# Reading a nanobody interface, change by change

The target, a DUF2007 domain-containing protein from Bacteroidota: MEKNWTKVRTYTNEIKSEFLKQLLEQNDIPTVVMNKKDSSYLFGKIEIYVSDSLVAQAEKIIEEFESEKSLNWDED

The starting nanobody: QVQLVESGGGLVQSGDSLRLSCTASGRISSISAIGWYRQAPGKRRELVADIFRSGFLYYADSVKGRFTISRDNTKDTVYLQMNSLKPEDTAVYYCNAFTFRTAEEYWGKGTQVTVSS

The site combines helical target residues, including I15, K16, F19, F65 and E66, with a strand at R9 to Y11 and loop residues such as T12 and W73. Numbering runs sequentially along each chain, not by an antibody scheme. All structures and outcomes here are computed predictions, untested by experiment. Each step changes the running best, initially the starting nanobody.

## 1. F52W

Binder F52, in CDR2, rests against target K16 and F19. Does a larger ring suit this spot?

Result: A large predicted loss. The variant has no reliable pose; tryptophan may be too bulky here.

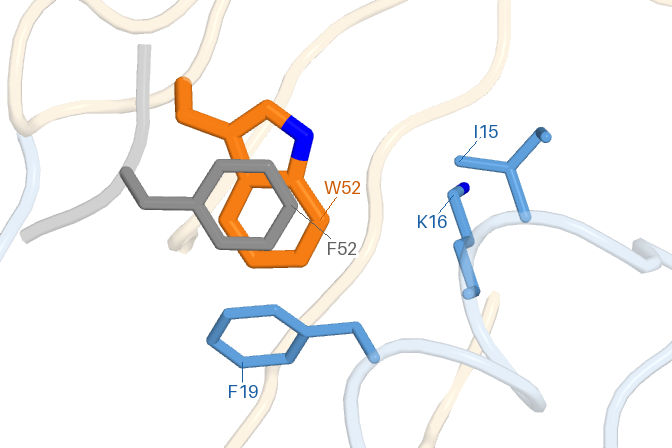
F52W beside target I15, K16 and F19, with the old side chain gray, the new orange and target residues blue. Here and below, any dashes link polar atoms that lie close in one sampled model; the text counts only contacts that most of the models share.

## 2. F52W/S54R

Binder S54, also in CDR2, touches target F65. What if arginine there accompanies the same tryptophan?

Result: The pair ranks lower than the running best, though less severely than F52W alone. Arginine may compensate somewhat, but the uncertain pose cannot show how.

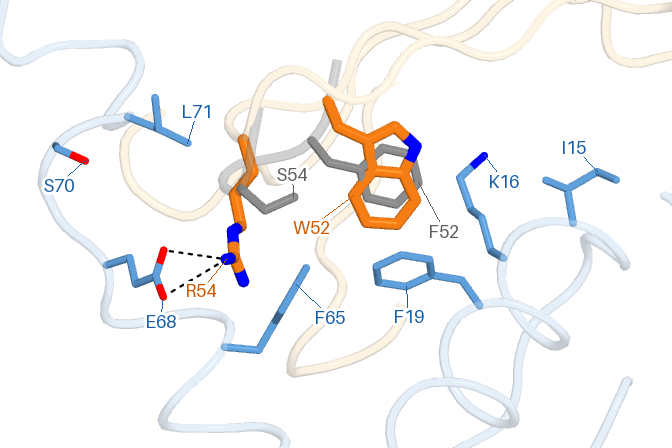
F52W/S54R near target K16, F19, F65 and E68.

## 3. I31L/F98W

Binder I31, in CDR1, grazes target W73, while F98, in CDR3, lies against target Y11 and K16. How do leucine and tryptophan fare?

Result: They rank far lower, with no dependable pose. Crowding at 98 is plausible, but neither change is isolated.

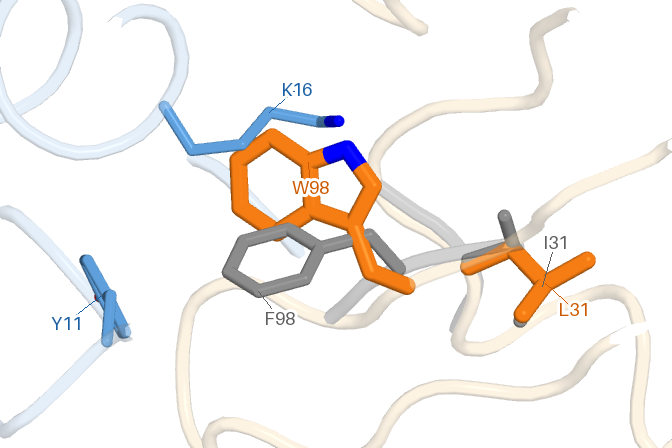
I31L/F98W overlaid on the earlier pose, with target Y11 and K16.

## 4. D50E

Binder D50, in CDR2, forms a salt bridge with target K16. What does a longer acid do?

Result: A predicted loss, with the placement unresolved. The charge is unchanged, so reach probably matters.

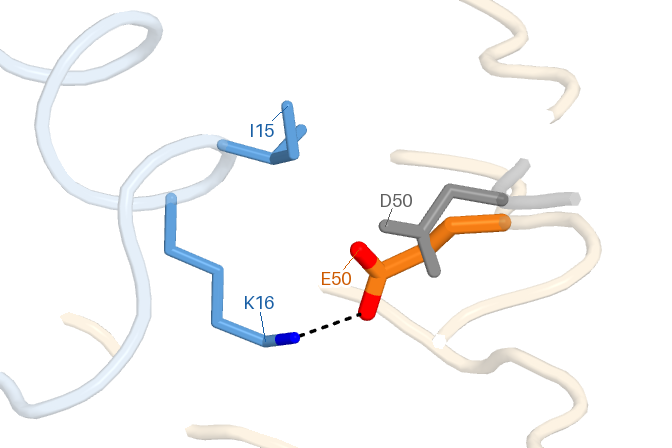
D50E beside target I15 and K16.

## 5. F98L

Can leucine replace binder F98 against target Y11 and K16?

Result: The design ranks far lower and finds no convincing pose. A flat ring may cover these side chains better than a branched chain does.

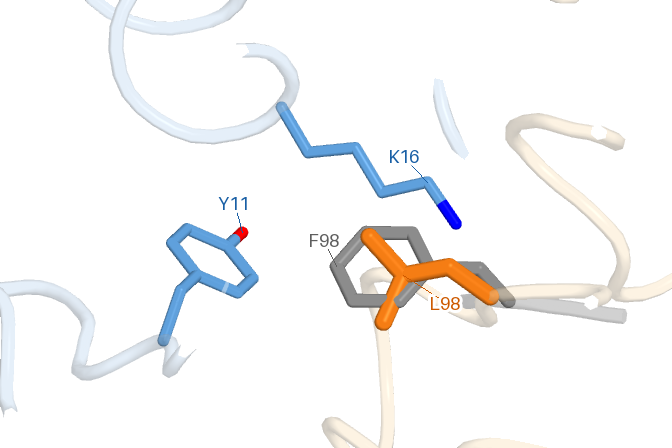
F98L beside target Y11 and K16.

## 6. F52D

Binder F52 contacts both target F19 and the positively charged K16. Would an acid serve here?

Result: A large predicted loss, without a trustworthy pose. Given the tryptophan outcome too, this spot seems to need a nonpolar group of the right size.

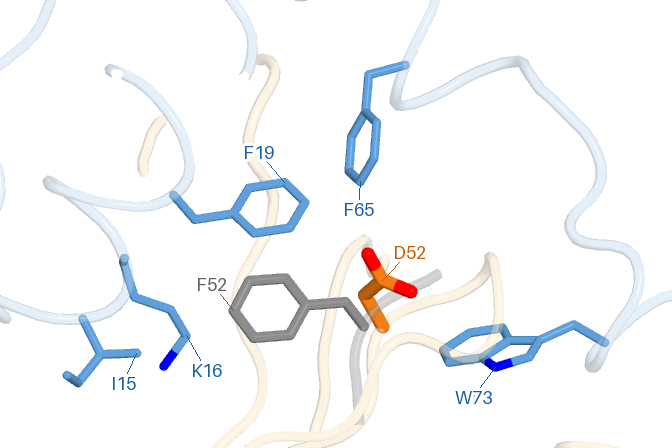
F52D overlaid on the earlier pose, near target K16 and F19.

## 7. T99V

Binder T99, in CDR3, only brushes target E66. What follows from swapping its hydroxyl for a methyl?

Result: The variant ranks far lower, its pose uncertain. That faint contact does not explain the drop.

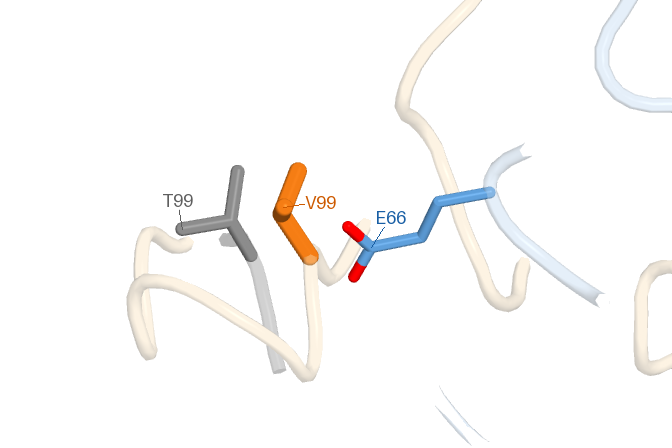
T99V near target E66.

## 8. S54K

What does lysine do in place of binder S54, beside target F65?

Result: The ranking is essentially unchanged, and the starting nanobody remains the running best. K54 keeps the F65 contact and forms a salt bridge with target E68, while binder E105 loses its hydrogen bond to target T12. These effects may cancel.

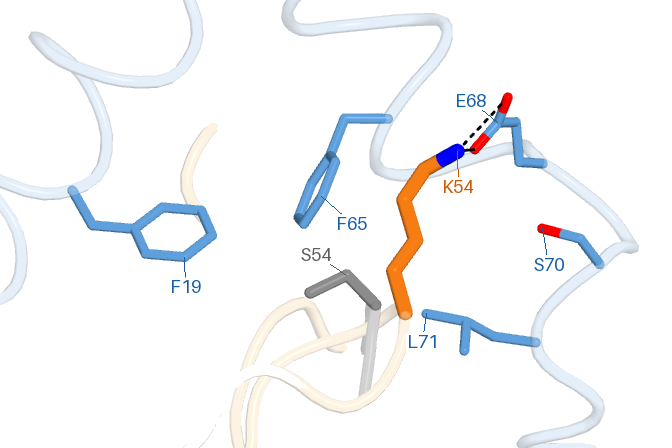
S54K near target F65 and E68.

## 9. G55Y/E105N

Binder G55, in CDR2, has no lasting target contact; E105, in CDR3, hydrogen-bonds to target T12. How does the design take tyrosine and asparagine?

Result: The predicted loss is large, and no pose is credible. Replacing glycine could strain the loop, or the T12 bond could suffer.

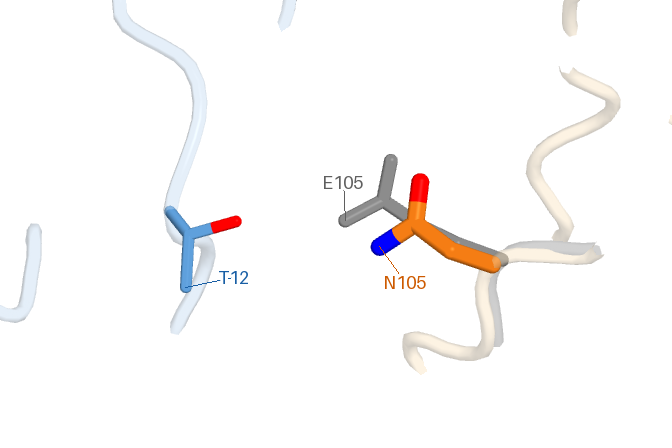
E105N overlaid on the earlier pose, near target T12.

## 10. R53A

Binder R53, in CDR2, lies along target F65 and W73. What happens when it shrinks to alanine?

Result: It ranks far lower, with no settled pose. Arginine's long chain and flat tip probably supply packing against these rings that alanine cannot.

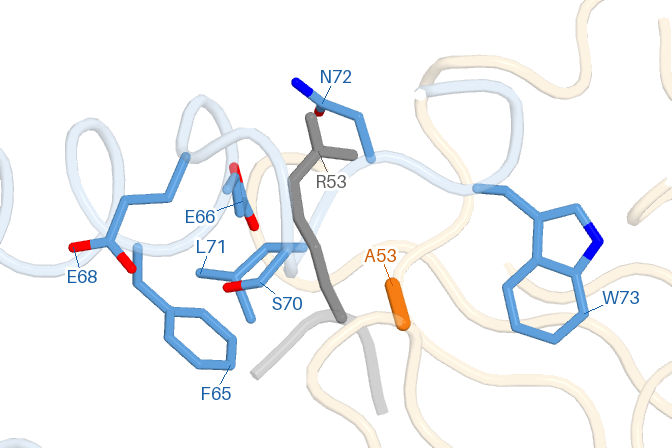
R53A near target F65, E66 and W73.

## 11. F100Y

Binder F100, in CDR3, nestles among target Y11, K16, F19, L20 and F65, and its backbone hydrogen-bonds to target R9, Y11 and E66. Does an added hydroxyl suit it?

Result: A predicted loss, with a doubtful pose. This largely hydrophobic pocket may offer the hydroxyl neither room nor a partner.

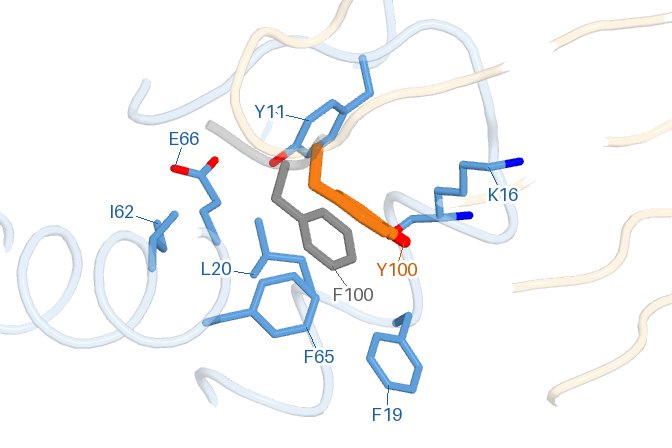
F100Y among target Y11, F19, L20 and F65.

## 12. F100G

Glycine keeps the backbone groups of binder F100 but leaves its pocket empty. Are those groups enough?

Result: The design ranks far lower and cannot be placed reliably. Filling the pocket appears to matter, and glycine may also loosen the loop.

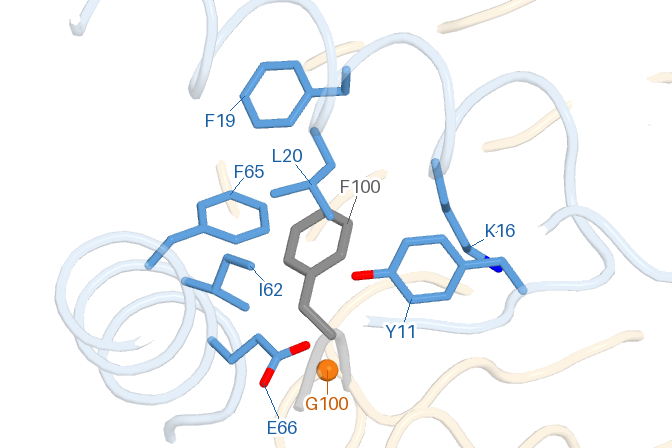
F100G among target Y11, F19, L20 and F65.

## 13. S29Y/S54N

Binder S29, in CDR1, skims target E66, and S54 touches target F65. What do tyrosine and asparagine bring?

Result: A predicted gain, and the pair becomes the running best. Y29 lightly touches target E66, W73 and D74, while N54 stays on F65. Binder S32 now meets F65, and binder R53 hydrogen-bonds to that residue's backbone. The loops may sit more snugly, though neither change can be credited alone.

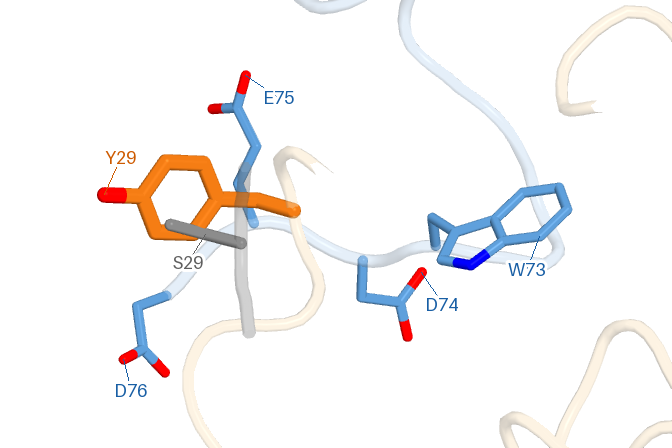
S29Y near target W73 and D74.

## 14. F52L/F100E

Binder F52 covers target K16 and F19, and F100 occupies the neighboring pocket. Can leucine and glutamate take over?

Result: This pair ranks far lower, lacking a reliable pose. Burying a charge at 100 is a likely cost, but leucine may contribute.

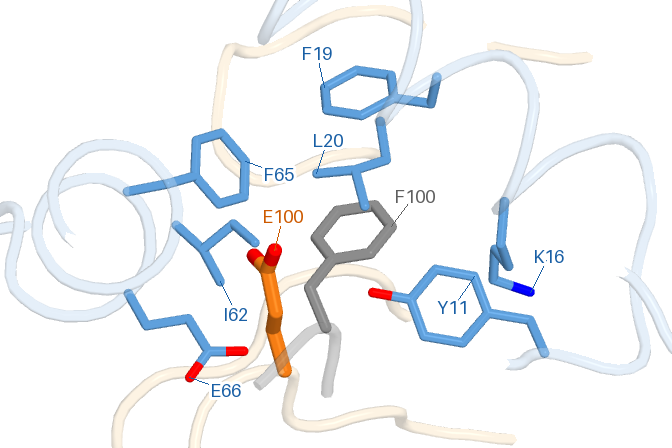
F100E overlaid on the earlier pose, among target Y11, K16, F19 and F65.

## 15. F52L/Y58T

Binder Y58, in CDR2, leans on target I15, near where F52 meets target K16 and F19. What if both rings give way to smaller side chains?

Result: A predicted loss. L52 retains only F19, and T58 makes no steady contact. Binder R53 trades target F65 for a backbone hydrogen bond with target S70, and binder S32 also leaves F65. Binder R101 gains a salt bridge with target E63, apparently too little to offset the lost packing.

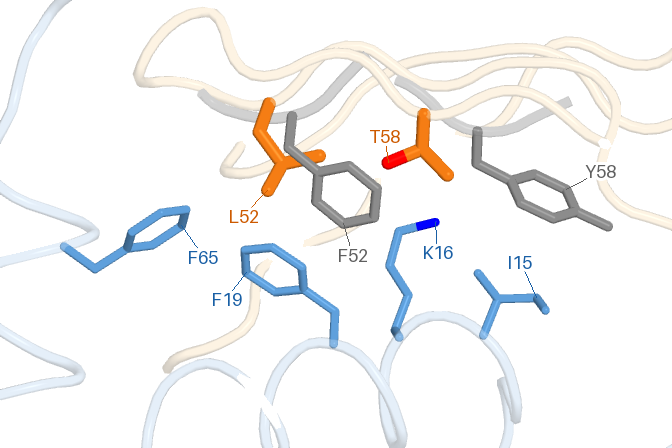
F52L/Y58T beside target I15, K16 and F19.

## 16. F56W

Binder F56, in CDR2, contacts target F19. How does tryptophan fit here?

Result: It ranks higher and joins the running best. W56 spans target F19, Q22, L23 and Q26, suggesting that this helix face has room for a broader ring. Binder I51 gains contact with target W73, and binder R53 with target L71 and N72, while binder F100 loses target K16.

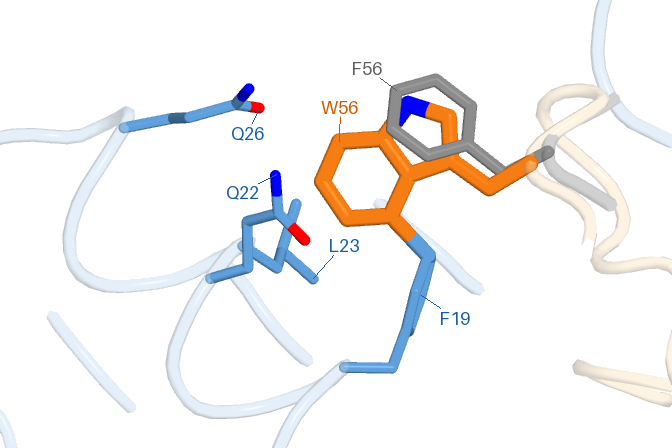
F56W beside target F19, Q22, L23 and Q26.

## 17. T99I

Binder T99 makes only glancing contact with target E66. What does isoleucine do?

Result: A predicted gain, so I99 is carried forward. It still barely reaches E66, leaving the gain unexplained by contacts. Valine's loss in step 7, on an earlier design, cautions against simply crediting hydrophobicity.

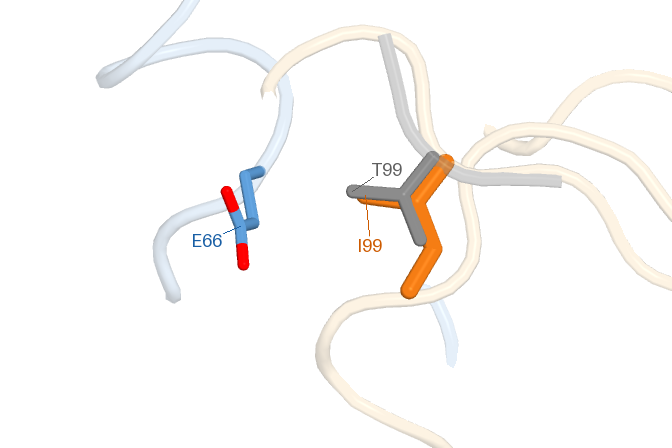
T99I near target E66.

## 18. I99V/R101L

Binder I99 brushes target E66. R101, in CDR3, packs against target I62 and E66, forms a salt bridge with E66, and hydrogen-bonds through its backbone to target R9. How do valine and leucine compare?

Result: The pair ranks lower. V99 still grazes E66. L101 touches I62 and makes backbone hydrogen bonds with R9 and E66, but the salt bridge is gone. Binder F100 exchanges target L23 for K16. The missing charge pair may be responsible, though valine could share the blame.

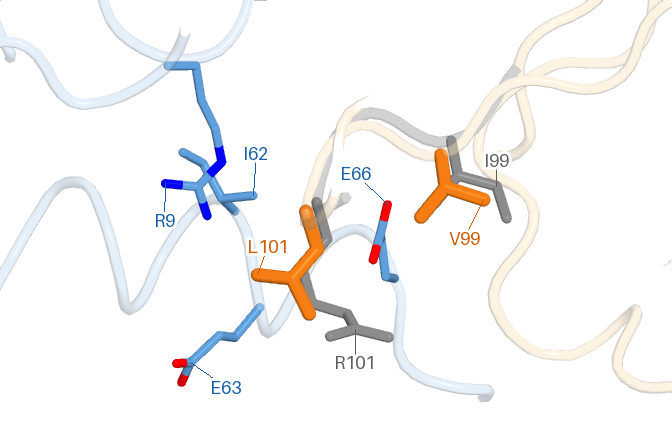
I99V/R101L near target R9, I62 and E66.

## What this target wants

The best design carries S29Y/S54N/F56W/T99I: QVQLVESGGGLVQSGDSLRLSCTASGRIYSISAIGWYRQAPGKRRELVADIFRNGWLYYADSVKGRFTISRDNTKDTVYLQMNSLKPEDTAVYYCNAFIFRTAEEYWGKGTQVTVSS

It ranks far higher than the start, with moderate confidence in its predicted interface.

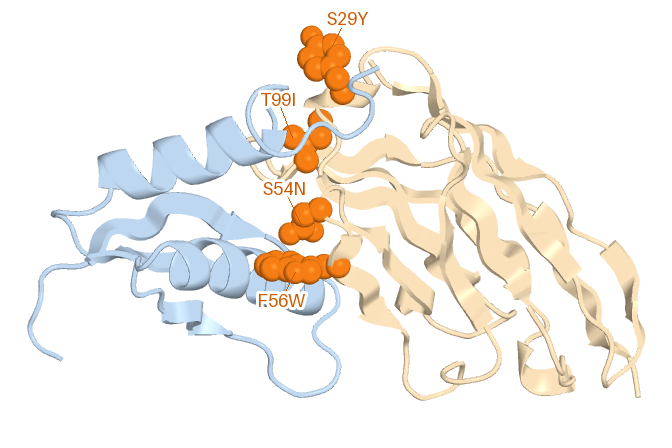
The final complex, with the target pale blue, the binder pale orange and changed side chains as orange spheres.

The predictions favor an aromatic core on the binder: phenylalanine at 100 in the pocket lined by target Y11, F19, L20, L23 and F65, at 52 against target K16 and F19, and at 98 against target Y11 and K16. Tryptophan is favored at 56, where it can spread along the target helix.

Around that core, they favor short, acidic D50 opposite target K16 and long R53 against target F65 and W73. Evidence for binder R101 opposite target E66, Y58 on target I15, and the Y29/N54 pair comes only from combined changes. Isoleucine is preferred at 99, for unclear reasons.

The predictions argue against emptying the pocket at 100 or putting polar groups in it, enlarging or charging 52, shrinking 53 or 98, and lengthening the acid at 50. An extra salt bridge, as at 54, does not by itself ensure a predicted gain.